Mutational analysis of a minibinder against a plant LYR domain protein

A binder for this site has to cover exposed hydrocarbon on a helical surface while accommodating the charges around it, mostly arginines, with an acidic stretch at one end. The target is a Complex 1 LYR protein domain-containing protein from Pentapetalae, and the binder is a 79-residue minibinder that meets it with two helices. All structures and changes in binding described here are computational predictions, not laboratory measurements.

Target sequence: MQKALRVYGQVLRLVRRLPKDSRPYYAKYARENFVNYRDVEVSDTQFLDELFLRAYNHSLWVLNKYSVDESTANKLKEICCG

Starting binder sequence: SPEIIALLEAIEPKRRQLRTAMDEAMDQQEEIFLGGEEEGALSEEEEDALQEPAMEPVVEIVAELLSLLSRLKAAVAAQ

Predicted complex (target, then binder):
């Protein structure tokens, strides 16, 4: 749960770097992807790790689409996969 | 088993509490990272310092749930 919230915060930091007109869309999208995490069994660590990996890969795809810098993507990778 | 039933009854309200606490933590993070009147109003260090206390209620509830789940696992294994 703490790791998930840190990942969410880093995704929002990435959303802040997007063009201003696109930020509301991607902020809503990020929240919707993390809401499903809210309903996951706390003790199911394998499922949680898979959910984090999917969230990371999707966020990376969005970042590449908008050419956001690599240092922020590497920070997200450390949090999600570390 | 009365112990297993009691543990399940304790776990359910904690799961609801966790859902609410997660929503509140996400709301606070949105304010920290996206809610500024000006872009970049806070340094990354200031943002990180605000993020940590925003997560504390969730961490506390998770610790309580893990304790209850550990006790449930032991009670089921003793069956």
């Amino acid at each position: 749960m703490q790791k998930a919230l840190r990942v969410y915060g880093q995704v929002l930091r990435l959303v802040r770097r997007l063009p201003k007109d696109s930020r509301p869309y991607y902020a809503k999208y990020a929240r919707e992807n993390f809401v499903n995490y809210r309903d996951v069994e706390v003790s199911d660590t394998q499922f949680l790790d898979e959910l984090f990996l999917r969230a990371y890969n999707h966020s990376l795809w969005v970042l590449n689409k908008y050419s956001v810098d690599e240092s922020t993507a590497n920070k997200l990778k450390e949090i999600c996969c570390g | 088993s009365p112990e297993i039933i009691a543990l399940l009854e304790a776990i359910e309200p904690k799961r609801r509490q966790l859902r609410t606490a997660m929503d509140e933590a996400m709301d606070q993070q949105e304010e920290i990272f996206l809610g500024g009147e000006e872009e970049g109003a806070l340094s990354e260090e200031e943002e990180d310092a605000l993020q940590e206390p925003a997560m504390e209620p969730v961490v506390e509830i998770v610790a309580e749930l893990l304790s209850l789940l550990s006790r449930l696992k032991a009670a089921v294994a003793a069956q």

In the starting model, binder Met22, Met26, Phe33 and Leu34 on the first helix cover a strip that includes target Leu5, Tyr8 and Leu12. Binder Met55, Val58 and Val62 on the second helix lie against the target's amino-terminal end, and salt bridges surround these contacts. Each variant is made from, and compared with, the best design so far, called the incumbent.

Variant 1 changes binder aspartate 23 to isoleucine, glutamate 44 to histidine and glutamate 52 to tyrosine, and is predicted to bind worse. In the incumbent, Asp23 pairs with target Arg38 and Glu52 with target Arg6, while Glu44 only grazes the target. The variant cannot be placed reliably, so its contacts are unknown. Removing three acids opposite a basic surface is a plausible cause.

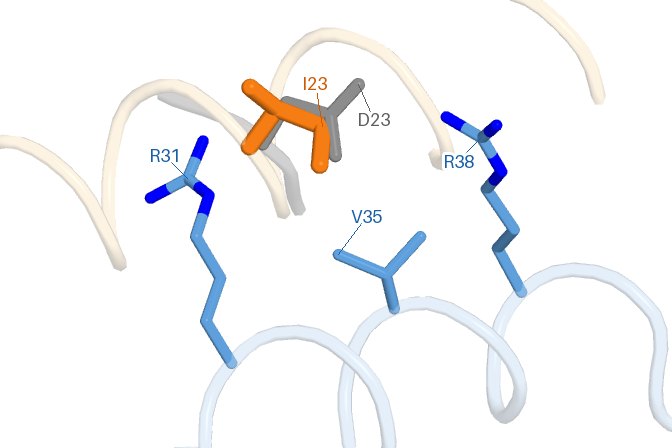
Binder aspartate 23 to isoleucine near target Arg31, Val35 and Arg38, with the old side chain gray, the new one orange and target residues blue. Only one of the repeated predictions is pictured each time, with dashes for its possible hydrogen bonds; the description keeps to bonds found in a majority of the models.

Variant 2, arginine 19 to tyrosine with methionine 26 to tryptophan, is computed to be unfavorable. Both sites are on the binder's first helix, where Arg19 forms a salt bridge with target Asp39 and Met26 fits against target Tyr8 and Arg31. No dependable complex emerges. The missing charge or the rigid bulk of tryptophan could be responsible.

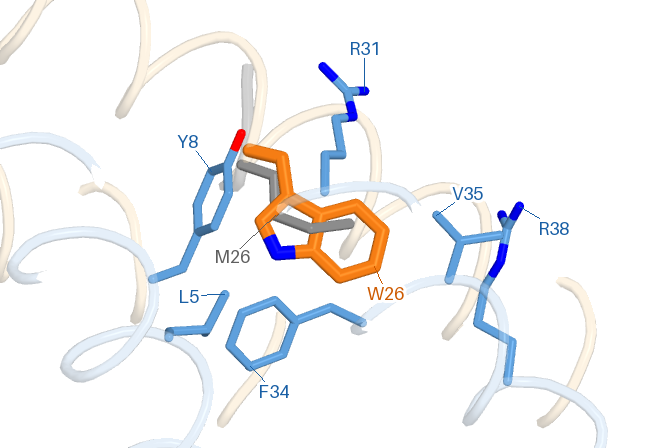
Binder methionine 26 to tryptophan among target Tyr8, Arg31, Phe34 and Val35.

Changing arginine 19 to glutamate, aspartate 48 to glutamate and leucine 66 to tryptophan in variant 3 is expected to hurt. The original binder residues contact target Asp39, Arg13 and Val42, respectively, and the new arrangement is uncertain. Reversing the charge at position 19 would set an acid beside target Asp39, although the two enlarged side chains may also contribute.

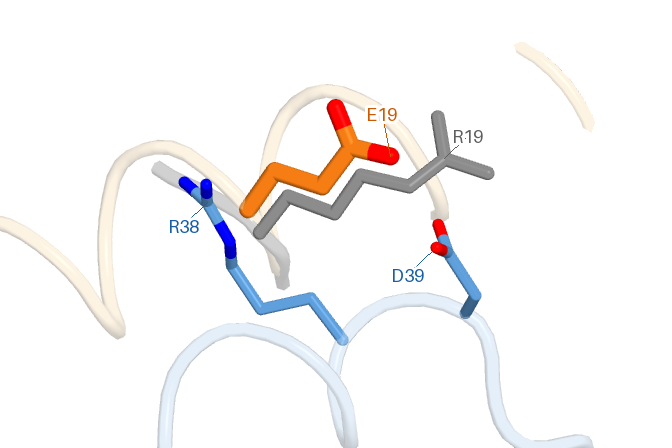
Binder arginine 19 to glutamate beside target Arg38 and Asp39.

Variant 4 combines aspartate 23 to threonine, glutamine 29 to glutamate and methionine 55 to isoleucine, and predicted binding is about the same. Binder Thr23 hydrogen-bonds to target Arg38 in place of the salt bridge. Glu29 keeps the hydrogen bond to the target backbone at Gly9 but not at Leu5, and Ile55 covers target Gln2, Leu5 and Arg6 as methionine does. The replacements appear to do similar work, and the starting design remains the incumbent.

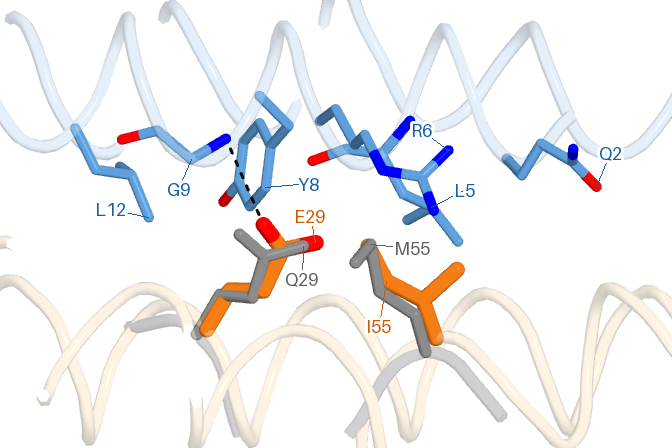
Binder glutamine 29 to glutamate and methionine 55 to isoleucine, with target Gln2, Leu5, Arg6, Tyr8 and Gly9.

With methionine 26 to tryptophan, leucine 34 to methionine and aspartate 48 to isoleucine, variant 5 is predicted to bind worse. In the incumbent, Leu34 rests on target Leu12 and Arg16, and Asp48 makes a salt bridge to target Arg13 that isoleucine cannot form. Neither Trp26 variant yields a reliable binding geometry, which suggests that the ring is too large, though both carry other mutations.

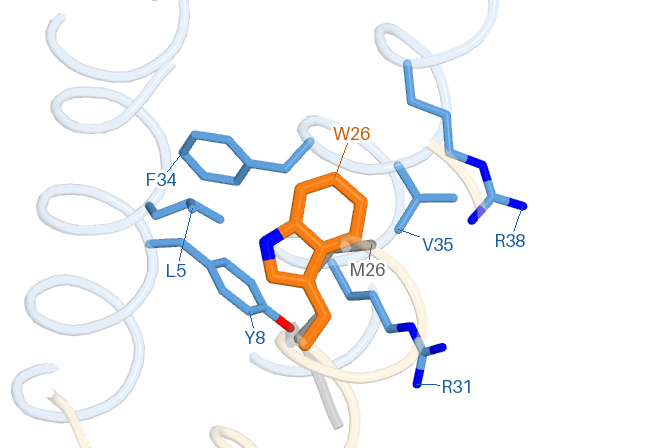
Binder methionine 26 to tryptophan, with target Leu5, Tyr8, Arg31 and Phe34.

Variant 6, aspartate 23 to threonine with leucine 69 to aspartate, is computed to be favorable. Binder Thr23 again hydrogen-bonds to target Arg38, giving up the salt bridge and a backbone hydrogen bond with target Arg31, and binder Leu65 gains contact with target Val42. On the second helix, Leu69 only brushes target Ser43, whereas Asp69 sits near the like charge of target Glu41. These contacts do not readily explain the gain, particularly as variant 4 shows the same Thr23 and Leu65 interactions. Both mutations are carried forward.

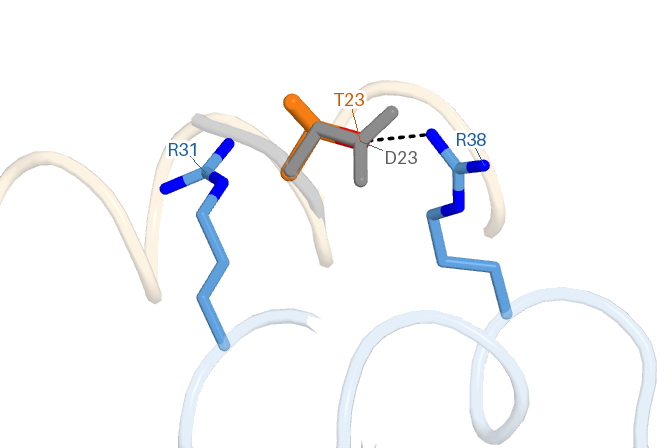
Binder aspartate 23 to threonine near target Arg31 and Arg38.

Arginine 15 to glutamate, glutamate 37 to glutamine and glutamate 52 to arginine, together in variant 7, are computed to be neutral. The binder loses the salt bridges from Arg15 to target Glu41 and from Glu52 to target Arg6, while loop position 37 has no lasting contact in either form. Neither bridge seems essential here, perhaps because water competes well for exposed charges. The incumbent stands.

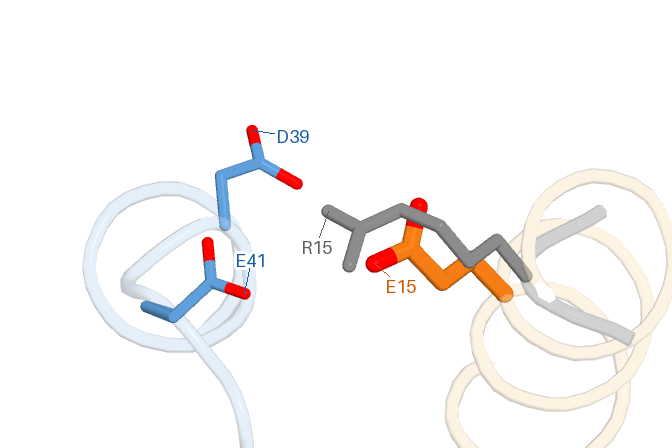
Binder arginine 15 to glutamate near target Asp39 and Glu41.

Variant 8 changes phenylalanine 33 to lysine and methionine 55 to phenylalanine, with little effect on predicted binding. Binder Lys33 still lies across target Gly9, Leu12 and Arg13, so its methylene groups may stand in for the ring despite the nearby positive charge. Phe55 touches target Leu5 and Arg6 but no longer Gln2. Neither mutation is kept.

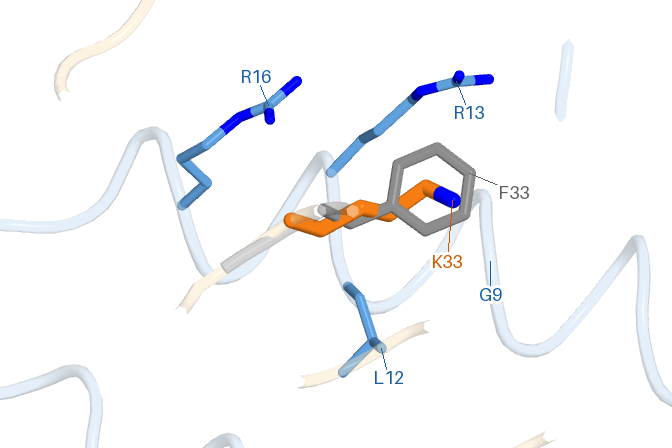
Binder phenylalanine 33 to lysine, with target Gly9, Leu12, Arg13 and Arg16.

Variant 9 carries methionine 26 to tyrosine, glutamate 38 to glycine and methionine 55 to isoleucine, and is expected neither to help nor to hurt. Binder Tyr26 retains target Tyr8 and Phe34 and exchanges Arg31 and Val35 for Leu5, so a single aromatic ring appears to fit. Loop position 38 makes no persistent contact, and Ile55 stays against target Leu5 and Arg6. Variant 6 remains the incumbent.

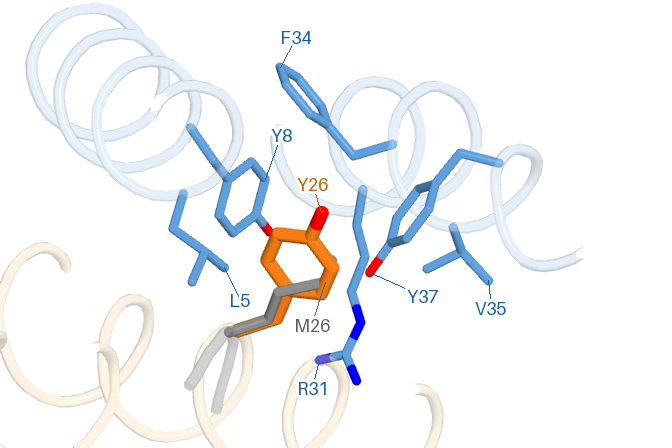
Binder methionine 26 to tyrosine among target Leu5, Tyr8, Arg31 and Phe34.

Variant 10 introduces glutamine 29 to isoleucine, valine 59 to threonine and aspartate 69 to lysine, and is predicted to bind far better. Binder Ile29 gives up the hydrogen bonds to the target backbone but keeps the contact with target Leu5 and Tyr8, where a nonpolar side chain should be cheaper to bury than an amide. Lys69 replaces a likely repulsion from target Glu41 with a salt bridge and also leans on target Val42. Thr59 meets target Gln2 as valine does. Positions 29 and 69 both offer explanations, but their shares cannot be separated. All three mutations enter the incumbent.

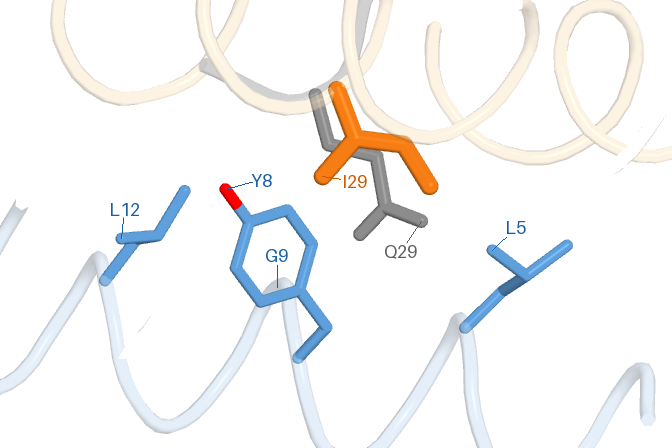
Binder glutamine 29 to isoleucine, with target Leu5, Tyr8, Gly9 and Leu12.

In variant 11, glutamine 51 to valine plus methionine 55 to isoleucine is computed to be unfavorable. Binder Gln51 hydrogen-bonds to the backbone of target Leu5, whereas Val51 has no stable contact, and Ile55 loses target Gln2. That hydrogen bond also disappears in variants 8 and 9 without penalty, so it is an incomplete explanation. Two beta-branched residues one turn apart may weaken the second helix. The pair is discarded.

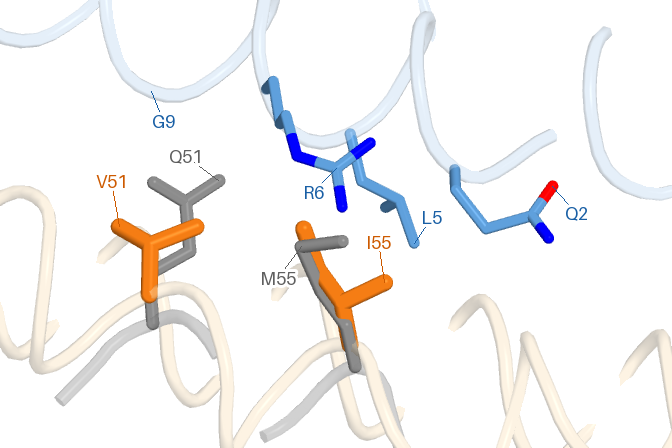
Binder methionine 55 to isoleucine and glutamine 51 to valine, with target Gln2, Leu5, Arg6 and Gly9.

Variant 12 restores two starting residues through threonine 23 to aspartate and lysine 69 to leucine, and is expected to hurt greatly. Binder Asp23 recovers its salt bridge with target Arg38, but Leu69 holds neither target Glu41 nor Val42, and binder Met26 loses target Val35. Because Ile29 is still present, the result suggests that Thr23, Lys69 or both contribute substantially. The incumbent keeps them.

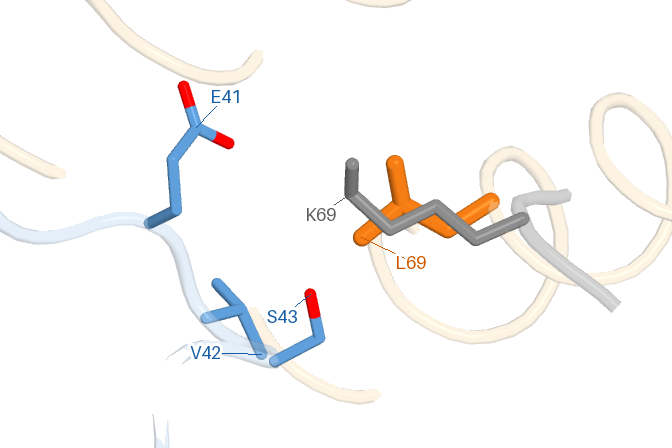
Binder lysine 69 to leucine beside target Glu41, Val42 and Ser43.

Phenylalanine 33 to methionine with methionine 55 to isoleucine gives variant 13, which is predicted to bind better. Binder Met33 keeps contact with target Leu12 and Arg13 and the backbone hydrogen bond with Arg16, though it leaves Gly9. Ile55 preserves the contacts with target Gln2, Leu5 and Arg6. Earlier Ile55 variants show no gain, which hints that flexible methionine suits position 33, but the contacts reveal no clear cause and neither mutation is tested alone. This variant becomes the incumbent.

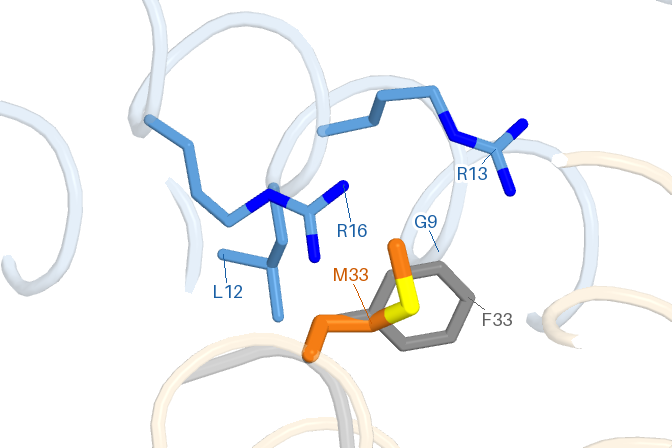
Binder phenylalanine 33 to methionine, with target Gly9, Leu12, Arg13 and Arg16.

Variant 14, glutamine 17 to alanine with serine 67 to aspartate, leaves predicted binding essentially unchanged. Neither binder position, one on each helix, engages the target consistently before or after mutation, which fits the outcome. The mutations are not adopted.

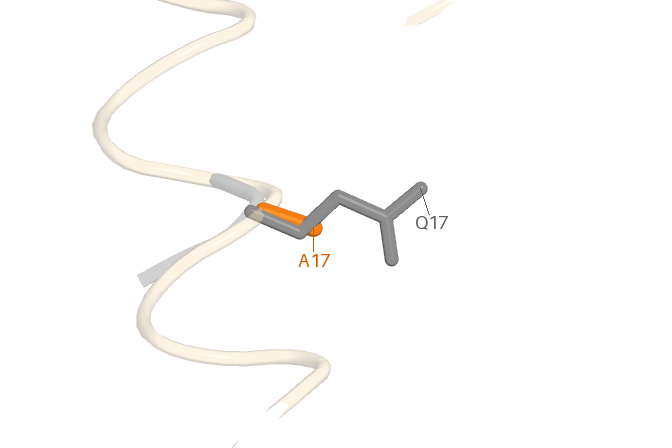
Binder glutamine 17 to alanine, with no target residue close enough to be drawn.

Variant 15 changes leucine 18 to valine and glutamate 52 to aspartate, and is computed to be strongly unfavorable. Binder Leu18 reaches target Met1 from the first helix, and the shorter valine does not. Asp52 keeps the salt bridge with target Arg6, but other contacts lapse, including binder Asp48 with target Gln10 and binder Lys69 with target Val42. Since position 52 tolerates arginine in variant 7, the loss of leucine is the likelier cause, although a shorter acid could also pull the helix out of place. The incumbent is retained.

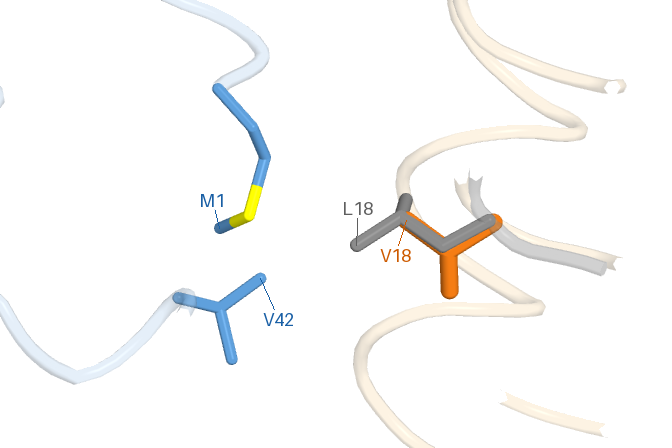
Binder leucine 18 to valine near target Met1 and Val42.

With isoleucine 55 to valine and valine 58 to glutamine, variant 16 is predicted to bind worse. Binder Val55 no longer reaches target Leu5, and Gln58 keeps Leu5 but loses target Met1. A smaller side chain and a polar one probably cover this hydrophobic patch less well, and neither is kept.

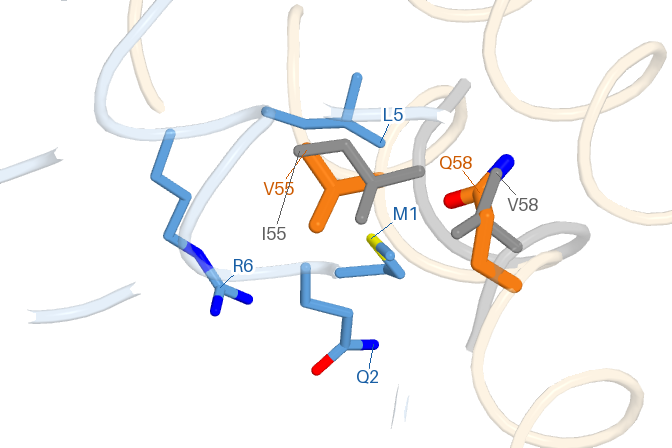
Binder isoleucine 55 to valine and valine 58 to glutamine, with target Met1, Gln2, Leu5 and Arg6.

The best design overall is variant 13, which is predicted to bind far better than the start and has a confidently modelled interface. It differs from the starting binder by Thr23, Ile29, Met33, Ile55, Thr59 and Lys69.

Final binder sequence: SPEIIALLEAIEPKRRQLRTAMTEAMDQIEEIMLGGEEEGALSEEEEDALQEPAIEPVTEIVAELLSLKSRLKAAVAAQ

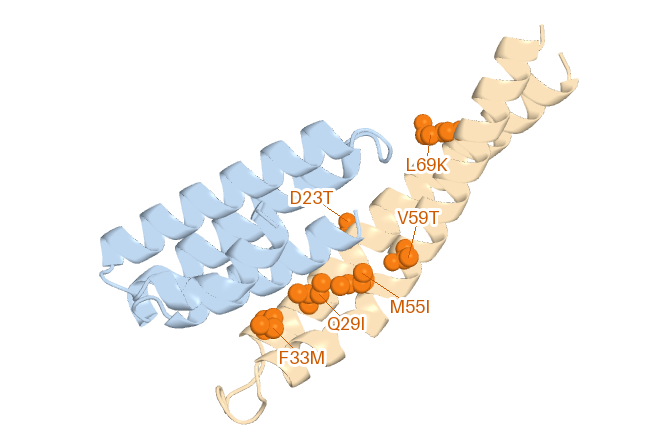
The final complex, with the target pale blue, the binder pale orange and side chains that differ from the start as orange spheres.

The predictions favor a continuous nonpolar face over target Met1, Leu5, Tyr8 and Leu12. In the binder this means aliphatic side chains with sufficient reach at Leu18, Ile29, Leu34, Ile55 and Val58, and flexible methionines at positions 22, 26 and 33. Around that face, they favor the combination of a hydroxyl at binder position 23 for target Arg38 and a long positive side chain at position 69 for target Glu41 and Val42. The best model also retains binder Arg19 opposite target Asp39, binder Asp27 and Glu30 opposite target Arg31, and binder Glu47 and Asp48 opposite target Arg13. Binder positions 15, 17, 37, 38 and 67 appear tolerant of change.

The predictions disfavor designs that shorten the side chains at binder positions 18 or 55, put a polar residue at 58, place tryptophan at 26, replace Arg19, remove several acids facing the basic surface, or give up Thr23 and Lys69 together. Each of these preferences is inferred from mutations made in combination.